# Design review of a minibinder against CLSA_c14050

The target was the UPF0102 protein CLSA_c14050 from Eubacteriales.

Target sequence: MKNLNKEVGSYCEKIARTYLKKNDYNILECNFKNFLGEIDIICQKDGLIIIIEVKGRYNYDYGLPQESVNLSKQKSIIKVASSYITYNKIVNTNFRFDVIEIYLNNKNNLFKINHIKDAFRL

Starting binder: GPTTDSLELNPEQLADYAIEAGKYDDPREILARFEAALAKLEKSDGGDGATKMIISVVEFIIEKLKAAQ

Computed backbone of the complex, before any changes:
Amino acid sequence: MKNLNKEVGSYCEKIARTYLKKNDYNILECNFKNFLGEIDIICQKDGLIIIIEVKGRYNYDYGLPQESVNLSKQKSIIKVASSYITYNKIVNTNFRFDVIEIYLNNKNNLFKINHIKDAFRL
Amino acid sequence: GPTTDSLELNPEQLADYAIEAGKYDDPREILARFEAALAKLEKSDGGDGATKMIISVVEFIIEKLKAAQ
Repeated sequence: MKNLNKEVGSYCEKIARTYLKKNDYNILECNFKNFLGEIDIICQKDGLIIIIEVKGRYNYDYGLPQESVNLSKQKSIIKVASSYITYNKIVNTNFRFDVIEIYLNNKNNLFKINHIKDAFRL
Repeated sequence: GPTTDSLELNPEQLADYAIEAGKYDDPREILARFEAALAKLEKSDGGDGATKMIISVVEFIIEKLKAAQ
């Protein structure tokens, strides 16, 4: 199960990168990590720095109400993003936190990509 | 407030997305990685639908990479 989630997550991140490129996002970082945590993708579009969390979601079992990213994870992402901004001396730039969900639906053999823009804020 | 854009893909289209993401890597290494990943997925297959769908995507990726050689 752990190995399965790792393999699925890796492919979801690759798929998200292609999705972003096809939608004219400029990818700046993939799998950015520091001592504060990690961010899946950092990209840019229309003068905006966009922090992306990629989540794989399984078939109809996701019918339960679920938040895309829990509050603890949101705080972690915000801390890592702040350090990235400071280290790279990025000034006078607005930021947005998005989630890309990739849904697996085994009934119809289809995948669904949901790009939730502005999914959370500080 | 939040807005959502949605896109639906079949396994072959999703495989094309994954292959495009990997086009900056060595093609021979990419094929070897996917073949190893398929072997791991097949050994780990507990019969759930998500695993079976990912196996089919990986099989399409392998097929497309071999055809491009």

All structures and binding effects here were computed rather than measured, so each is a prediction.

Mutant 1. Predicted binding by A21L+F34I trailed far behind that of the starting design, which remained the reference. Binder A21 had rested against target K14 and made a backbone hydrogen bond to target T18, while binder F34 lay against target Y11. The mutant could not be placed reliably on the target. Leucine may have crowded a tight site, or isoleucine fitted the tyrosine poorly, but the edits were not separated.

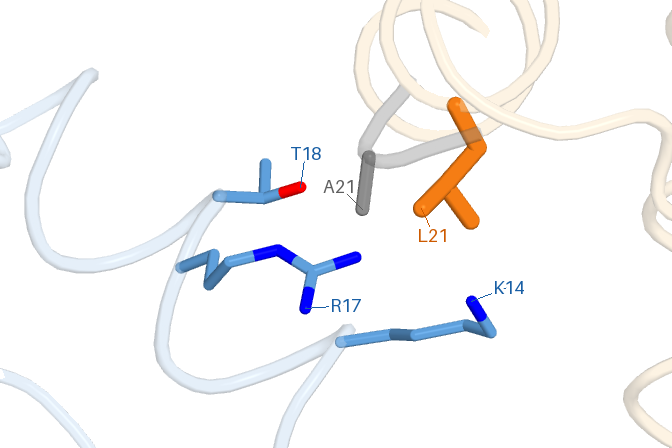
A21L laid onto the reference pose near target K14, R17 and T18, with the old side chain gray, the new one orange and target residues blue. Throughout, dashed lines are the polar contacts of just the one model drawn; the text goes by what most predictions agree on, which may be fewer bonds.

Mutant 2. In the models, G22N appeared to boost binding greatly, and it became the reference. The glycine, in the binder's first helix, had no consistent partner, whereas asparagine hydrogen-bonded to target K14. That bond plausibly helped, although other contacts shifted too: binder E8 met target L110, and binder E20 lost its salt bridge to target K22.

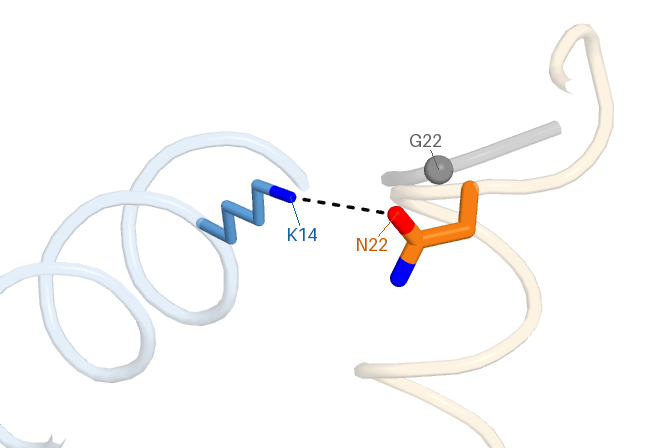
G22N beside target K14.

Mutant 3. With L14P, the predicted association seemed to deteriorate sharply, and the edit was dropped. The leucine had nestled against target I15 and F111, and no dependable binding pose remained with proline. Proline lacks the backbone hydrogen that a helix uses, so it probably distorted the first helix as well as removing hydrophobic contact.

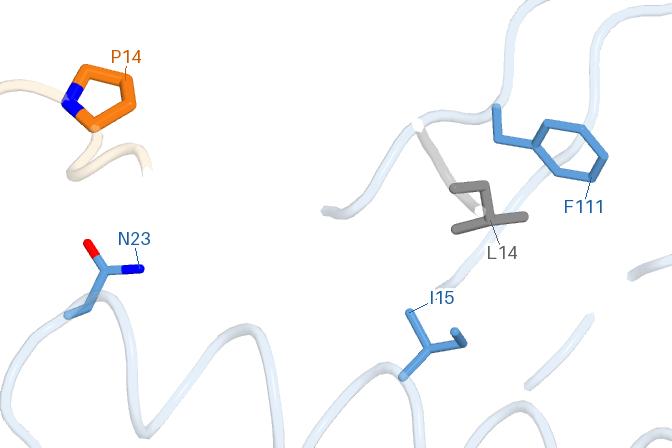
L14P laid onto the reference pose near target I15, N23 and F111.

Mutant 4. Modelled binding by L14F+F34E surpassed that of the reference, and both edits were carried forward. Binder F14 kept target I15 and F111 and also reached Y11. In the second helix, E34 still lay against target Y11, but added a hydrogen bond to it and a salt bridge to target K14. That lysine lost its bond to binder N22 and was no longer close to the positive charge of binder R33. Better charge pairing may explain the gain, though the larger ring could also have contributed.

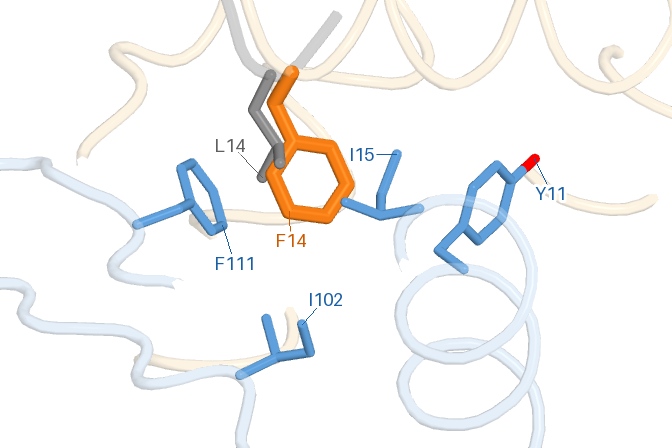
L14F among target Y11, I15, I102 and F111.

Mutant 5. F14L+R33E was predicted to boost binding and became the reference. The restored leucine gave up target Y11 but kept I15 and F111, while binder E33 formed another salt bridge to target K14. Contacts also shifted along the first helix, with binder Y17 hydrogen-bonding to target N23. This design differed from mutant 2 only by R33E+F34E, so the acidic pair improved the prediction without needing phenylalanine at binder position 14.

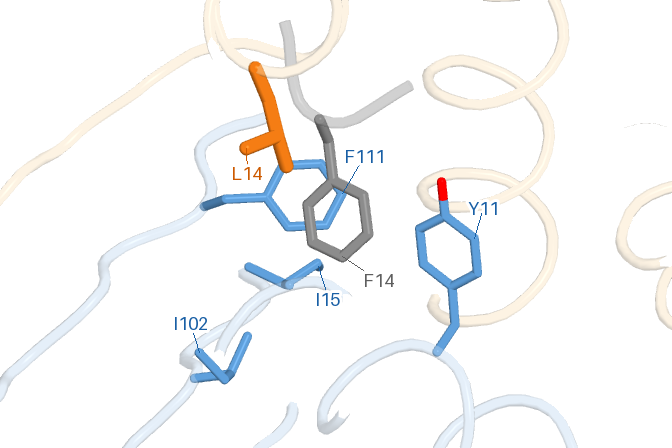
F14L among target Y11, I15, I102 and F111.

Mutant 6. With T4M+N22W, the computed association seemed to hold, and the reference stayed. On the binder's strand, methionine kept target N114 and added I116. Tryptophan traded the hydrogen bond that binder N22 now made to target K21 for one to T18, and spread across target R17, T18 and K21. Binder D25 lost its salt bridge to target K21, which may have offset the extra contact.

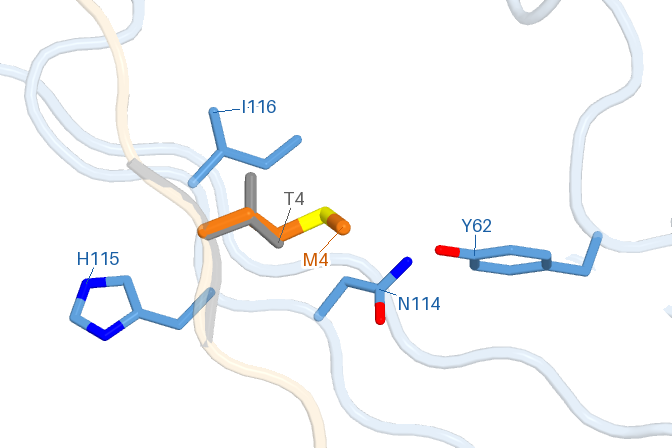
T4M near target Y62, N114, H115 and I116.

Mutant 7. Predicted binding by N22G+V58L resembled that of the reference, and neither edit was kept. Glycine gave up the hydrogen bond to target K21, while leucine in the third helix touched target Y11 as valine had. Binder E33 lost its salt bridge, and binder E34 its contacts with target Y11. The contacts did not explain why these losses had no clear cost.

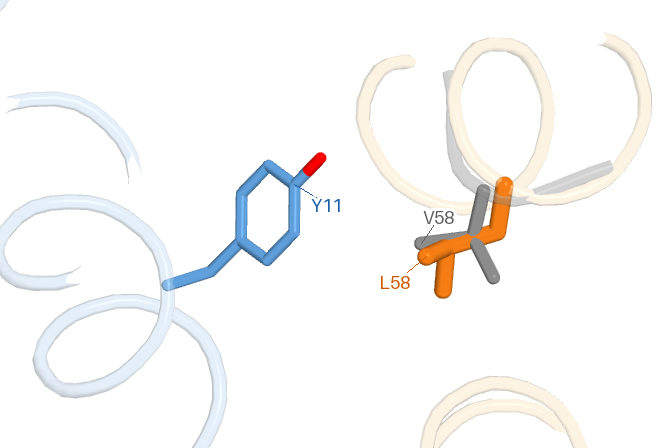
V58L beside target Y11.

Mutant 8. T3E+I54V appeared neutral in the models and was set aside. Binder position 3 retained its backbone hydrogen bond to target K117, as might be expected of strand pairing, and glutamate added contact with that lysine. The shorter valine lost target L104 but kept V8, Y11 and F111, perhaps preserving enough of the hydrophobic patch.

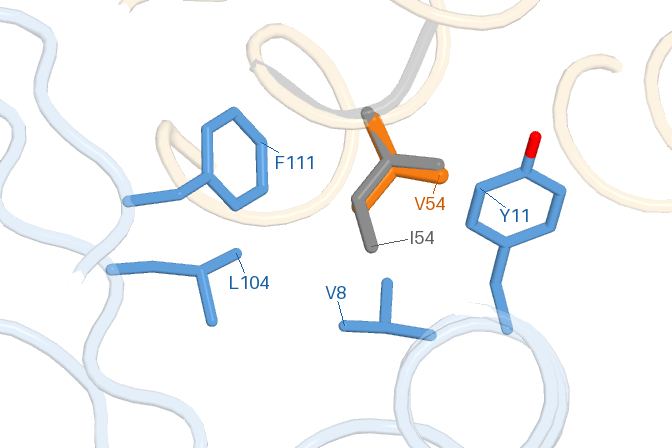
I54V among target V8, Y11, L104 and F111.

Mutant 9. With G46A+D48Y, the modelled association seemed to deteriorate severely, so the reference stood. Both edits lay in the loop before the binder's third helix. D48 had rested on target L4, but tyrosine found no lasting partner, and alanine only grazed target N3, L4 and Y58. Glycine and aspartate often support tight turns, so replacing either may have disturbed the loop.

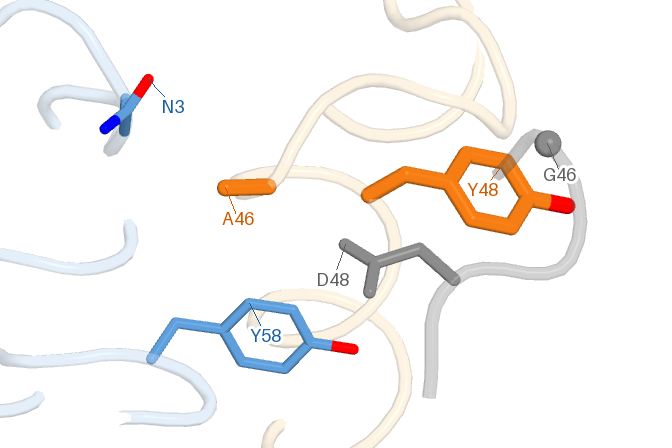
G46A+D48Y near target N3 and Y58, with the old binder laid onto the new pose.

Mutant 10. Computed binding by A21G was much like that of the reference, which was retained. Alanine had leaned on target K22, whereas glycine merely brushed target T18, K21 and K22. Binder N22 gained a hydrogen bond to target T18 as binder Y17 lost its own to target N23. The methyl group seemed dispensable.

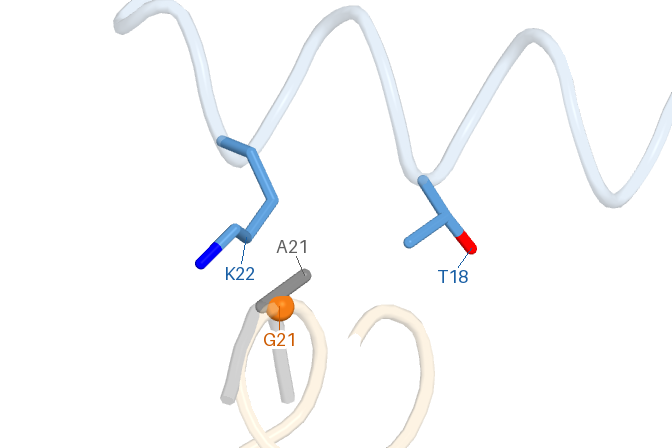
A21G near target T18 and K22.

Mutant 11. L41V was predicted to be neutral and was not adopted. Shortening this second-helix side chain nearly removed its contact with target E7. Binder S44 met that glutamate instead, and the backbone of binder G49 hydrogen-bonded to target Y58, possibly compensating.

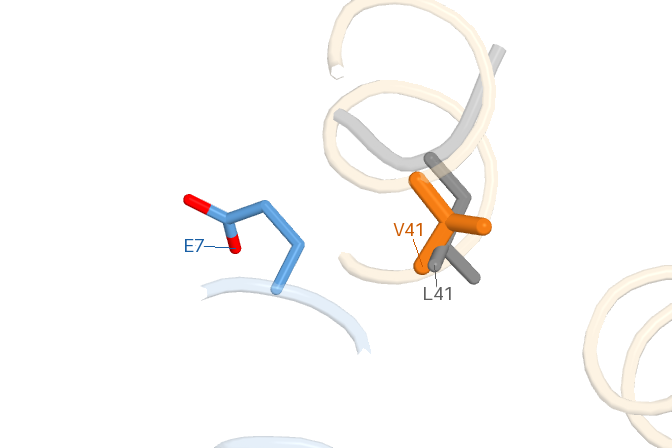
L41V beside target E7.

Mutant 12. With L7I+I30D, the predicted association seemed to worsen greatly, and the pair was discarded. Binder I7 preserved strand pairing with target I113 and added contact with target Y19. Binder position 30 had no regular partner on the target before or after, so direct contacts offered little explanation. A charge in place of isoleucine may have destabilized the binder's own helical packing.

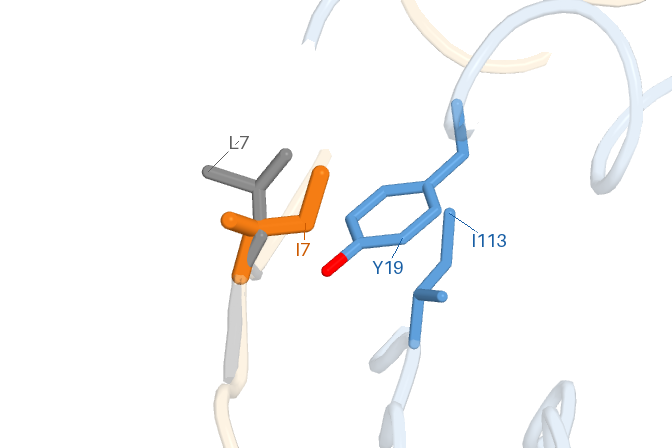
L7I near target Y19 and I113.

Mutant 13. Expected binding by Y17M resembled that of the reference, and tyrosine was retained. Methionine covered the same target residues, T18, Y19 and K22, without the hydrogen bond to target N23. Binder L7 also lost its packing against target I113. A sizeable nonpolar side chain seemed sufficient at binder position 17.

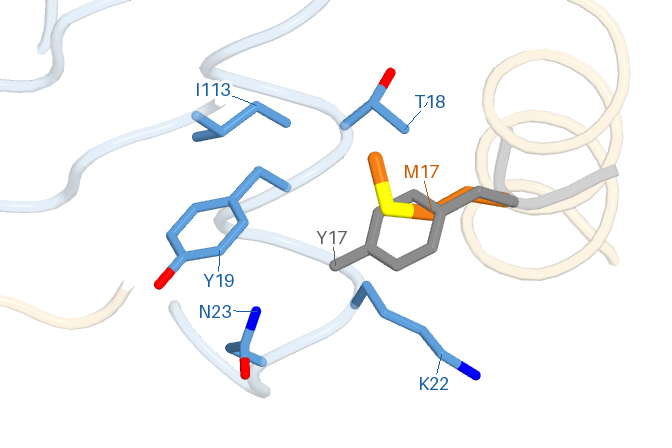
Y17M among target T18, Y19, K22, N23 and I113.

Mutant 14. L7I+Y17M appeared neutral in the calculations, leaving the reference unchanged. Methionine again lacked the bond to target N23, and isoleucine again reached target Y19 while pairing with target I113. Because L7I was tolerated here, I30D became the likelier cause of the loss in mutant 12.

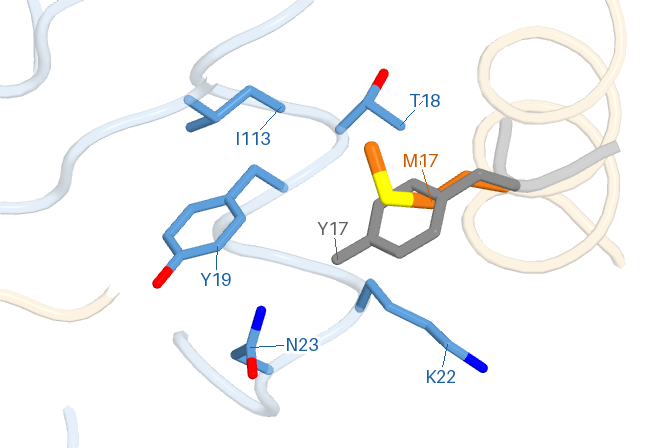
Y17M in the double mutant, with target T18, Y19, K22, N23 and I113.

Mutant 15. With P11E+N22W, the modelled association seemed to hold, and neither edit went forward. Glutamate, early in the first helix, met target N109 and F111 as proline had. Tryptophan lay across target T18 and K21, hydrogen-bonding to the former instead of the latter. As in mutant 6, its larger surface came with no clear advantage.

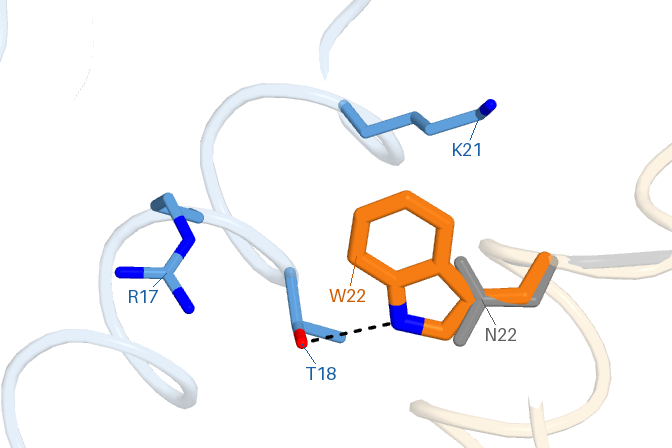
N22W near target R17, T18 and K21.

Mutant 16. Predicted binding by L7I+N22G roughly matched that of the reference, which stayed in place. Isoleucine kept both the backbone bond and the packing with target I113, while glycine lost the bond to target K21. Together with mutant 7, this suggested that N22 mattered less than it had in mutant 2, perhaps because the binder now had glutamates to engage target K14.

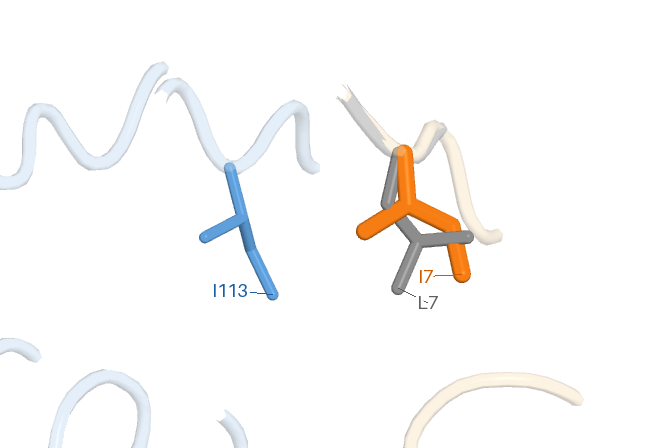
L7I beside target I113.

The best design was mutant 5, which carried G22N+R33E+F34E and was predicted to bind far better than the start.

Final binder: GPTTDSLELNPEQLADYAIEANKYDDPREILAEEEAALAKLEKSDGGDGATKMIISVVEFIIEKLKAAQ

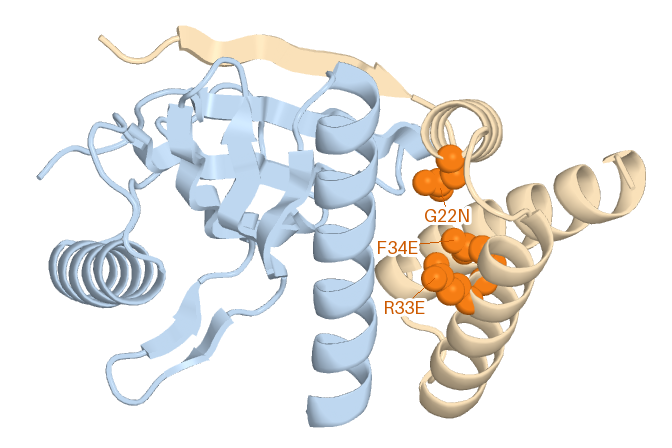
The whole final complex, with the target pale blue, the binder pale orange and side chains that differ from the start as orange spheres.

The predictions favored a binder whose strand paired through positions 3, 5, 7 and 9 with the backbone of target K117, H115, I113 and F111. Nonpolar side chains covered the neighboring surface: binder L14 met target I15 and F111, and binder M53, I54, V57 and V58 spanned the patch around target V8, Y11, L104 and F111. Either tyrosine or methionine suited binder position 17. Glutamates at binder positions 33 and 34 were favored as a pair facing target K14, while asparagine at 22 helped greatly before that pair was present.

The predictions argued against proline at binder position 14 and, less directly, aspartate at 30. They also disfavored A21L+F34I and the loop change G46A+D48Y, though neither loss could be assigned to one edit. Added bulk at binder positions 4, 22 and 58 brought no predicted gain in the combinations tried on mutant 5.